# Substitutions in a minibinder against Hcp

The target is the type VI secretion system tube protein Hcp from Comamonadaceae.

Target sequence: MSLYSIDNLLQLTRLAHTNQMGADLVMAMENSGTPVTGDNVRRYPDGKPRLDMVGMSWGLASATIGGAAQGPRSYAPLTVVRQADSASAILTQLTNNRAANLRATISKYLAGGDASVTADTLPMFELKIDEAQITAQYFITAPGDVMLYEILVFSYRKIEIKTAPQQGTGSRGATRECQIIVASMS

Starting binder: GVIVMFTFGPKSDEEAVEQLREIYNSMRKHMDLMSALFVLAFVAYEYFPTDEEIKKALEEVQQ

Predicted starting complex, target first:
């Protein structure tokens, strides 16, 4: 088994968990065009509601042979960590009903853009999945804590990554993007 | 599928590791290894006060 150093994983997770700039990771989710709303009341430049998130995990890899990527590509499901809120029951309904035309757009904004989001505040990173389905939903509570974690696992047929450079004045440079269509198998 | 919530109240470090192992094993049915470890690291902060204890627990869970 090829493992990352657990020390490195914990350092990254600590930054995400304790942090700091965490209010700036959000997800706009739609079921066949109908937005899913939760407890996040912040306004965003596109007028679409967002769900708060704690973290996300996604990856794309190919096995290497002799230093070359020669094995088949592996596209991870998208895993989202969030605190349960008023959207959670709708997400359960979508999972239970096997809704299969979900769209989720995850946006990372610069720190300080939450309550003061303006037309000039654009995300530095976006990840969008289309024709998506929630394949698993977990609710996890910790000992003696009021926090209720919600874990969502998505399959998808399409994924798009957009990034833009951050500039010192808060403006954005040109957007760079990649779109991937995963095989049409279930 | 929707997964049943776990109720947590470990009486010992060993029980805490076993609760984390149950969560990890369930999630691995639906997500890749790195995603499962990523989620488990968030949850482990609720069980142990120090990074060293969390690291040890995560290593034990993977065995």
């Amino acid at each position: 088994m090829s493992l990352y150093s657990i020390d490195n994983l914990l350092q990254l997770t600590r930054l995400a968990h304790t942090n700091q700039m965490g209010a700036d990771l959000v997800m706009a989710m739609e079921n066949s065009g109908t937005p899913v709303t939760g407890d996040n009341v912040r306004r965003y430049p596109d007028g679409k509601p967002r769900l708060d998130m704690v973290g996300m995990s996604w990856g794309l890899a190919s096995a290497t042979i002799g230093g070359a990527a020669q094995g088949p590509r592996s596209y991870a499901p998208l895993t989202v960590v969030r605190q349960a809120d008023s959207a959670s029951a709708i997400l359960t309904q979508l999972t239970n009903n096997r809704a299969a035309n979900l769209r989720a757009t995850i946006s990372k904004y610069l720190a300080g853009g939450d309550a003061s989001v303006t037309a000039d505040t654009l995300p530095m990173f976006e990840l969008k999945i289309d024709e998506a389905q929630i394949t698993a939903q977990y609710f996890i509570t910790a000992p003696g804590d009021v926090m209720l974690y919600e874990i969502l696992v998505f399959s998808y047929r399409k994924i798009e990554i957009k990034t833009a450079p951050q500039q010192g004045t808060g403006s954005r440079g040109a957007t760079r993007e990649c779109q991937i269509i995963v095989a049409s198998m279930s | 599928g929707v997964i049943v919530m776990f109720t947590f109240g470990p009486k010992s470090d060993e029980e805490a590791v076993e609760q984390l192992r149950e969560i990890y094993n369930s999630m691995r049915k639906h997500m890749d290894l790195m995603s499962a470890l990523f989620v488990l690291a968030f949850v482990a902060y609720e069980y142990f006060p120090t990074d060293e204890e969390i690291k040890k627990a995560l290593e034990e869970v993977q065995q």

Every structure and outcome here comes from prediction, not from measured binding.

## Step 1: F38H

Is the F38H variant predicted to lose affinity for the target?

Result: Yes, by a large margin, so the starting binder remains the parent, the best design so far. Phe38, in the binder's second helix, lies against target Gly55, Met56, Ser57 and Val81. With histidine there, no reliable binding pose emerges. A smaller, polar ring probably suits this sheet surface poorly.

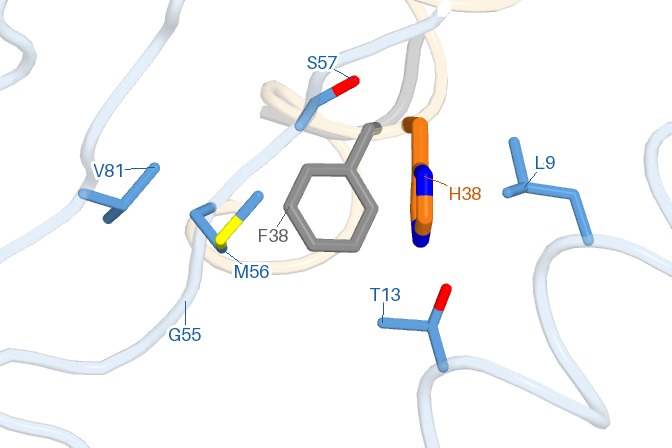
F38H near target Gly55, Met56, Ser57 and Val81, with the old side chain gray, the new one orange and target residues blue. In every panel, a dashed line is a polar contact in that particular model; some don't hold up in repeat predictions, and the text doesn't count them.

## Step 2: Y45R

Is Y45R predicted to help, hurt or make no difference?

Result: It helps, and the variant becomes the parent. Tyr45, in the binder's second helix, rests on target Thr13, Arg14 and His17 and hydrogen-bonds to the Arg14 backbone. Arginine instead hydrogen-bonds to target Thr13 and the Leu10 backbone. These bonds may outweigh the repulsion from target Arg14, which it also touches.

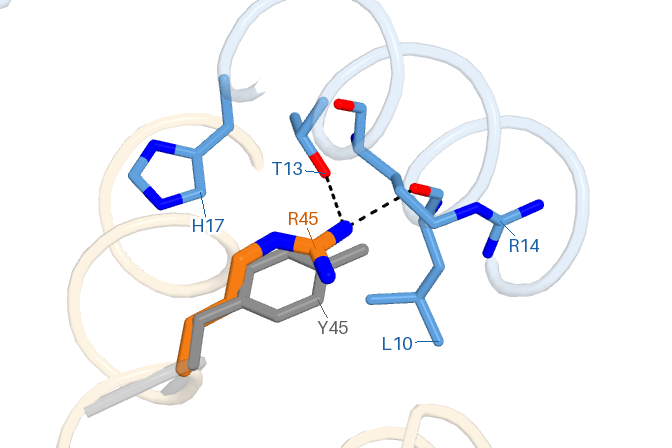
Y45R beside target Leu10, Thr13, Arg14 and His17.

## Step 3: V4K

Should we expect V4K to bind better or worse than the parent?

Result: Much worse. Val4, on the binder's strand, contacts target Phe139, whereas lysine finds no lasting partner. Binder Gly1 also loses its backbone hydrogen bonds to target Thr135 and Gln137. Replacing a strand-favoring, nonpolar residue with a charged one may loosen the pairing between the two proteins' strands.

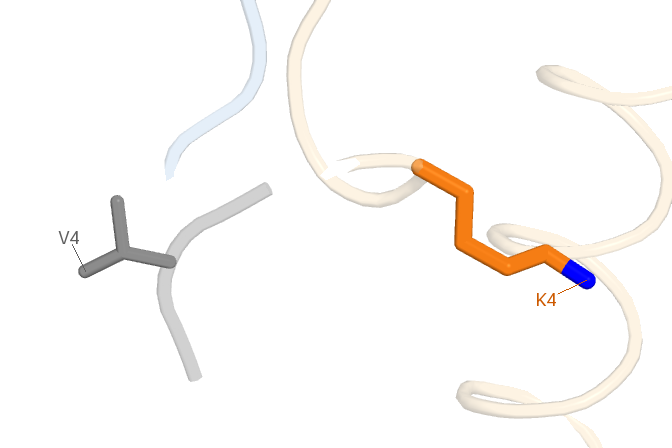
V4K, with the old binder overlaid on the new pose and no target residue near enough to draw.

## Step 4: M34D

Up, down or flat: where does predicted binding go after M34D?

Result: Flat, so the parent stays. Met34, early in the binder's second helix, touches target Met1, while aspartate only grazes target Ser57. The contact with the target's N-terminus apparently contributes little.

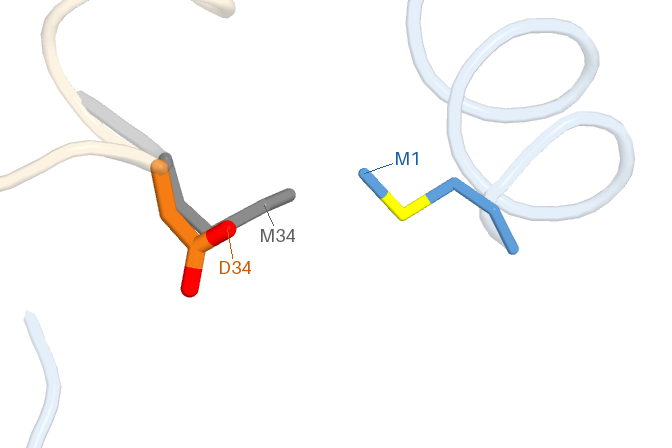
M34D near target Met1.

## Step 5: F6R/E46R/K55E/E59Q

Does F6R/E46R/K55E/E59Q leave predicted binding intact?

Result: No, it impairs it severely, and no dependable pose remains. In the parent, binder Glu46 hydrogen-bonds to target Tyr149, and binder Lys55 forms a salt bridge with target Asp7. Binder Phe6 and Glu59 touch target Thr141 and Leu3, respectively. Reversing the charge at 55 could turn attraction into repulsion, but four simultaneous substitutions leave the cause open.

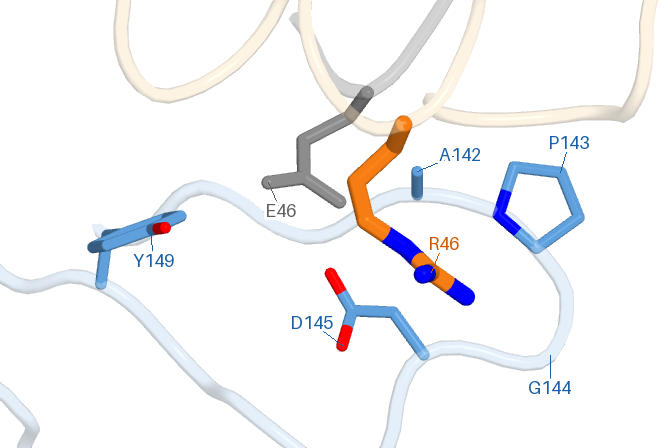
E46R near target Ala142, Asp145 and Tyr149.

## Step 6: M5R/F38M/L58Y/E59D

Does M5R/F38M/L58Y/E59D lose affinity in the prediction?

Result: Yes, a great deal. Binder Met5 lies on target Tyr138 and Ile140 and pairs its backbone with Phe139 and Thr141, whereas arginine only brushes that strand. Binder Met38 still covers the target's sheet but lacks phenylalanine's contacts with target Leu9 and Thr13. In the binder's third helix, Tyr58 rests on target Ile6, and Asp59 has no stable partner. Disrupted strand pairing is a plausible cause, though no substitution is isolated.

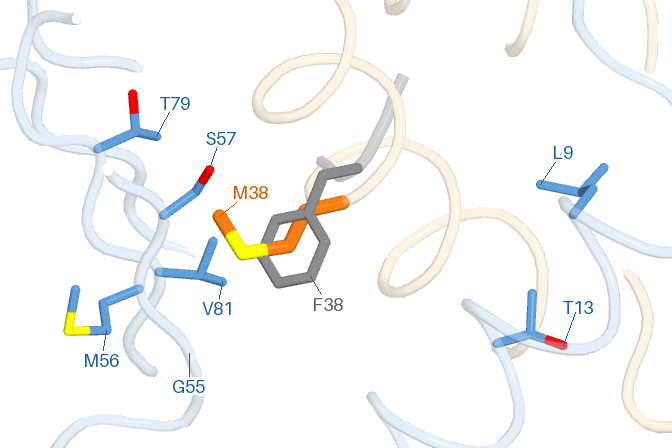
F38M among target Leu9, Thr13, Met56, Ser57 and Val81.

## Step 7: V2I

How does V2I rate in the prediction: helpful, harmful or neutral?

Result: Harmful. Val2, on the binder's strand, nestles among target Thr92, Thr95, Gln137 and Phe139. Isoleucine makes only glancing contact with Thr95 and Gln137, suggesting that this niche has no room for an extra carbon.

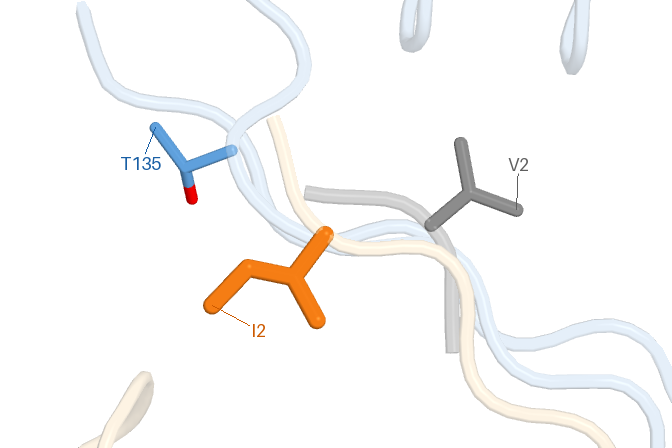
V2I near target Thr135, with the old binder overlaid on the new pose.

## Step 8: I23M/M27F/F42I/V43I

Is I23M/M27F/F42I/V43I predicted to bind better or worse than the parent?

Result: Better, and all four substitutions carry forward. In the binder's first helix, Met23 keeps the contact with target Ile140, while Phe27 spans target Tyr138 and Ile140. In its second helix, Ile42 touches less than phenylalanine did but retains target Val81 and Tyr149, and Ile43 reaches Tyr149 as well as Ile140. Fuller nonpolar packing around target Ile140 may explain the gain, but this step cannot divide the credit.

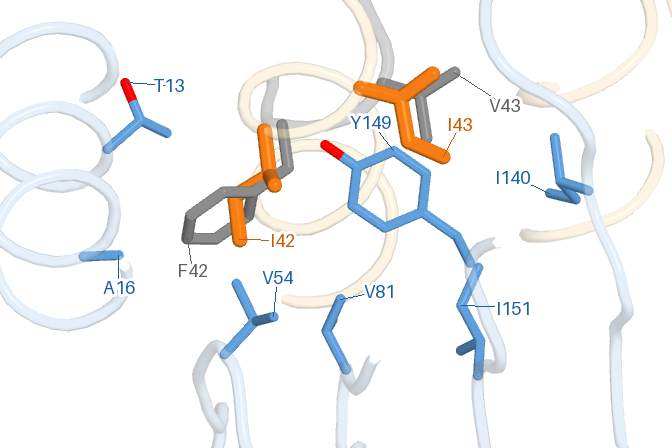
F42I and V43I near target Val81, Ile140, Tyr149 and Ile151.

## Step 9: F27R/H30F/F38Y/D51N

After F27R/H30F/F38Y/D51N, is predicted binding up, down or flat?

Result: Far down, with no trustworthy pose. Binder Phe27 and His30 both lean on target Tyr138 in the parent, and Asp51 forms a salt bridge with target Arg14. The variant neutralizes that aspartate and introduces a charge at 27 and a hydroxyl at 38, both closely packed positions. Any of the four substitutions could contribute.

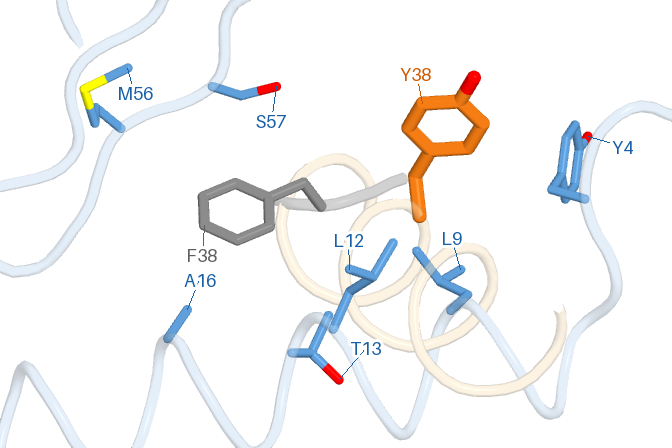
F38Y near target Leu9, Thr13, Met56 and Ser57, with the variant overlaid on the parent's pose.

## Step 10: I43Q

Is binding expected to survive I43Q intact?

Result: No, it drops sharply. Binder Ile43 sits against target Ile140 and Tyr149, which glutamine only skims, and binder Met23 also loses its contact with Ile140. A polar amide probably fits badly in this hydrophobic cluster.

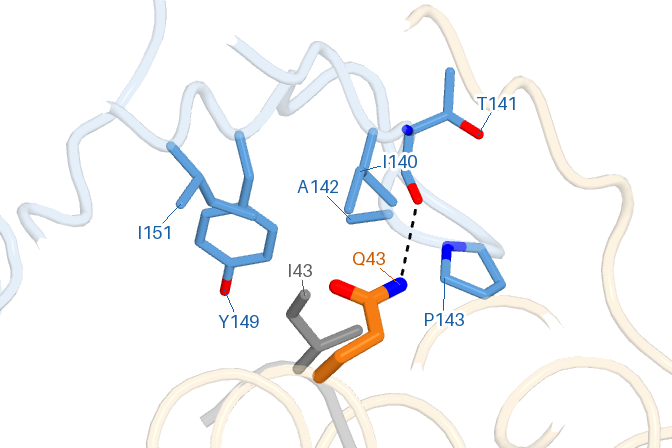
I43Q near target Ile140, Pro143 and Tyr149.

## Step 11: P10A

Is the P10A variant expected to lose affinity?

Result: No, it gains predicted affinity and becomes the parent. Pro10, in the loop after the binder's strand, touches target Pro143, while alanine has no persistent contact. The gains appear elsewhere: binder Val2 now pairs its backbone with target Thr135 and Gln137, and binder Ile3 meets target Thr92. The strand seems to slide by one residue, perhaps because removing the rigid proline frees the loop.

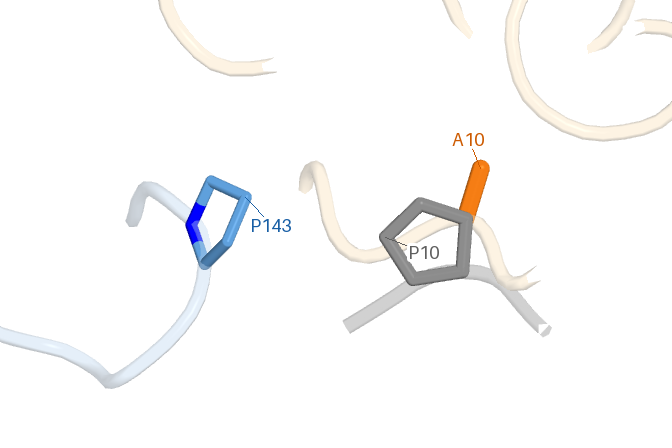
P10A near target Pro143.

## Step 12: G1N/S35D/F38L/L58P

Should G1N/S35D/F38L/L58P help, hurt or leave predicted binding alone?

Result: It hurts badly, leaving no credible pose. Binder Gly1 and Leu58 touch the target only lightly in the parent, but Ser35 hydrogen-bonds to target Ser57, and Phe38 bridges the target's helix and sheet. Aspartate brings a charge to that hydrogen bond, leucine removes the ring, and proline may break the binder's third helix. Their effects cannot be separated.

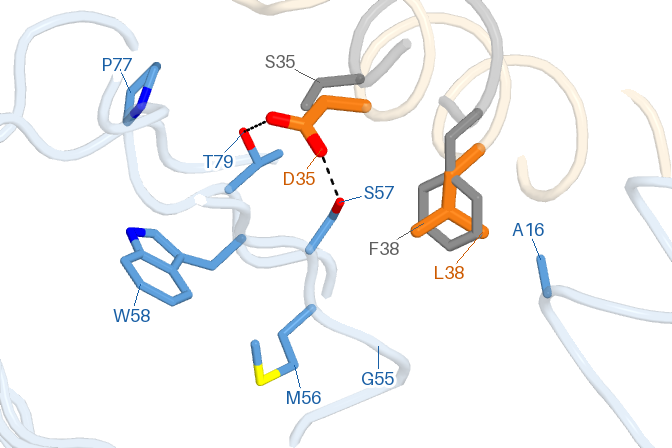
F38L and S35D near target Gly55, Met56, Ser57 and Thr79.

## Step 13: M5L

Would M5L bind better or worse than the parent, as modelled?

Result: Neither; it is about the same, and Met5 stays. Both side chains rest on target Phe139, so this position on the binder's strand seems to accept either nonpolar shape.

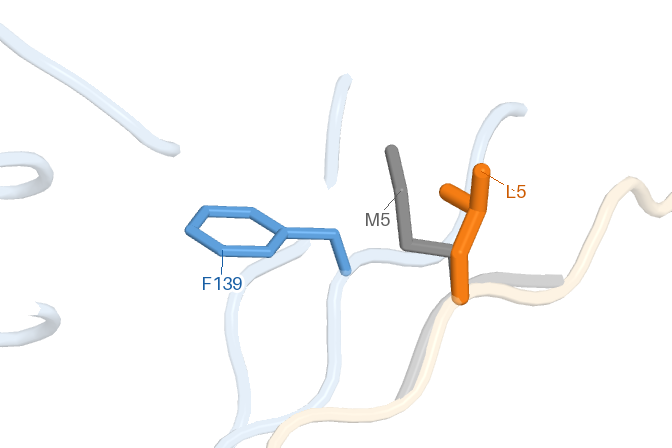
M5L beside target Phe139.

## Step 14: I3V

Does predicted binding go up, go down or stay flat with I3V?

Result: It stays flat, and the parent is kept. Like isoleucine, valine on the binder's strand contacts target Thr92, Thr95 and Phe139. Both are branched and favor strands, and the extra carbon appears dispensable.

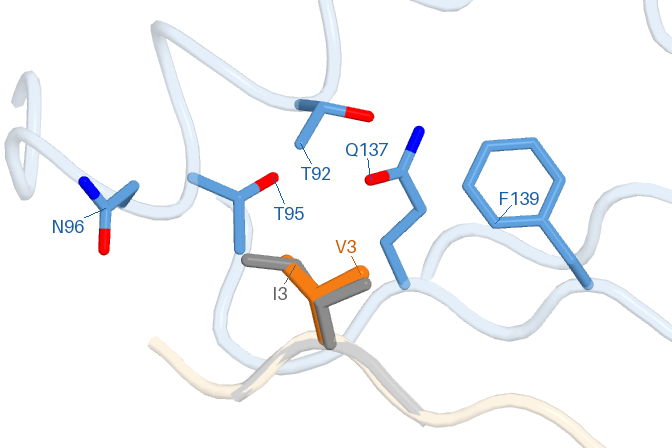
I3V among target Thr92, Thr95 and Phe139.

## Step 15: L37M

Does L37M preserve predicted binding?

Result: Yes, it is essentially untouched, and Leu37 stays. This leucine in the binder's second helix leans on target Leu9, while methionine only brushes Tyr4 and Leu9. Binder Ala41 picks up a contact with target Leu9, which may compensate.

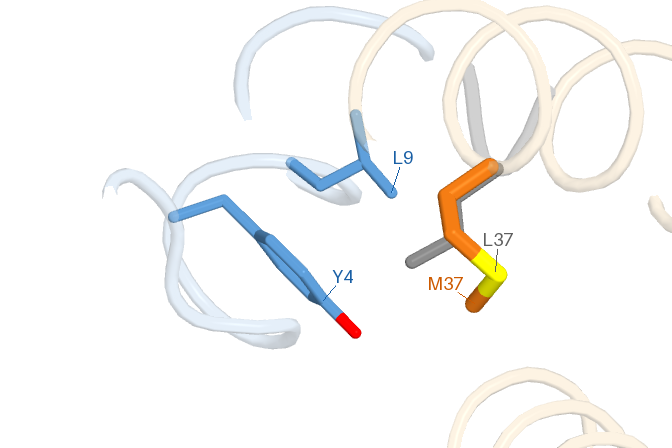
L37M near target Tyr4 and Leu9.

## Step 16: F6Y

Does F6Y cost any predicted affinity?

Result: No, it is about unchanged, and the parent stands. Either ring on the binder's strand covers target Tyr138 and Ile140, with the backbone paired to target Phe139 and Thr141. The added hydroxyl appears to be tolerated without contributing.

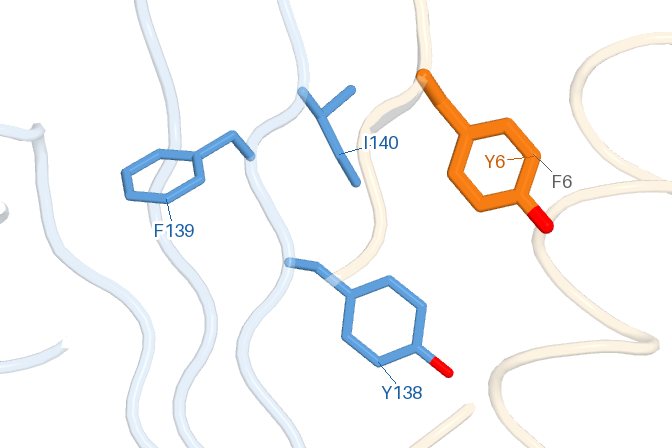
F6Y beside target Tyr138, Phe139 and Ile140.

## Step 17: I43V

Helpful, harmful or neutral: what is predicted for I43V?

Result: Harmful, though less so than glutamine. Valine at binder position 43 keeps target Ile140 but no longer reaches Tyr149. This reversal isolates one substitution from step 8 and suggests that the site needs isoleucine's length as well as its nonpolar character.

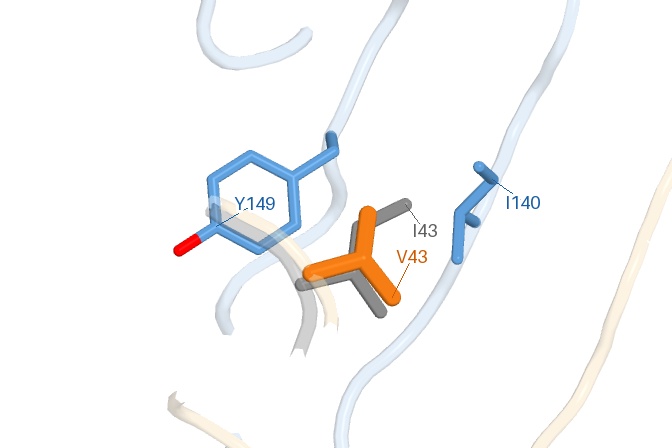
I43V between target Ile140 and Tyr149.

## Step 18: M23E

Is M23E expected to bind better or worse than the parent?

Result: Far worse. Binder Met23 rests on target Ile140, which glutamate scarcely touches, and binder Val2 loses its backbone bonds to target Thr135 and Gln137. A charge beside this hydrophobic cluster probably unsettles the neighboring strand too.

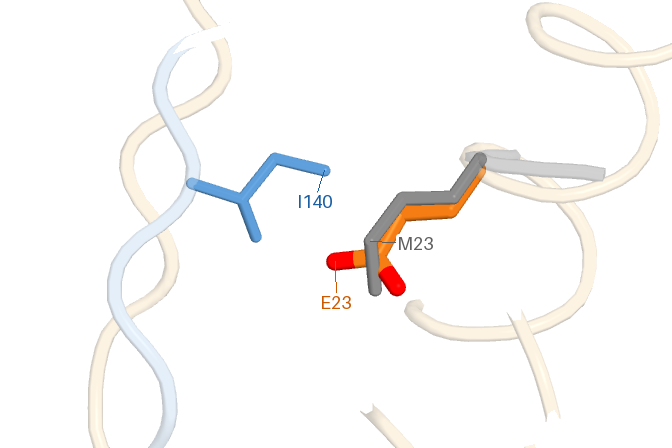
M23E near target Ile140.

## What this target wants from a binder

The best design comes from step 11. It carries P10A/I23M/M27F/F42I/V43I/Y45R and is predicted to bind far better than the starting binder, with a confidently modelled interface.

Final binder: GVIVMFTFGAKSDEEAVEQLREMYNSFRKHMDLMSALFVLAIIAREYFPTDEEIKKALEEVQQ

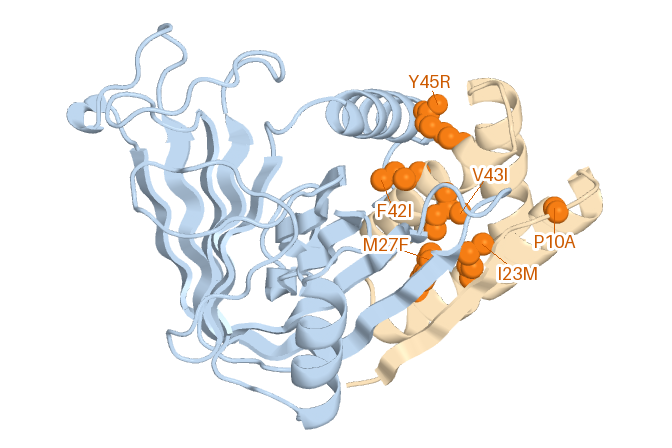
The whole final complex, with the target pale blue, the binder pale orange and side chains that differ from the start as orange spheres.

The predictions favor a binder strand that extends the target's sheet, with Val2, Val4, Phe6 and Phe8 pairing their backbones along target Thr135 to Thr141. They favor nonpolar side chains on that strand, with some latitude at 3, 5 and 6, and alanine over proline at 10.

They also favor hydrophobic cover for target Tyr138, Ile140 and Tyr149, supplied by binder Met23, Phe27, Ile42 and Ile43. Binder Phe38 joins the target's helix to its sheet, and every variant replacing it fares far worse, although only histidine is tested alone. Among the polar contacts, arginine is preferred to tyrosine at binder position 45. The best design also keeps hydrogen bonds from binder Ser35 and Glu46 to target Ser57 and Tyr149, and salt bridges from binder Asp51 and Lys55 to target Arg14 and Asp7, though none is tested separately.

The predictions argue against charge at binder positions 4 and 23, histidine at 38, a polar or shorter side chain at 43, and, at least before the strand shifts, extra bulk at 2.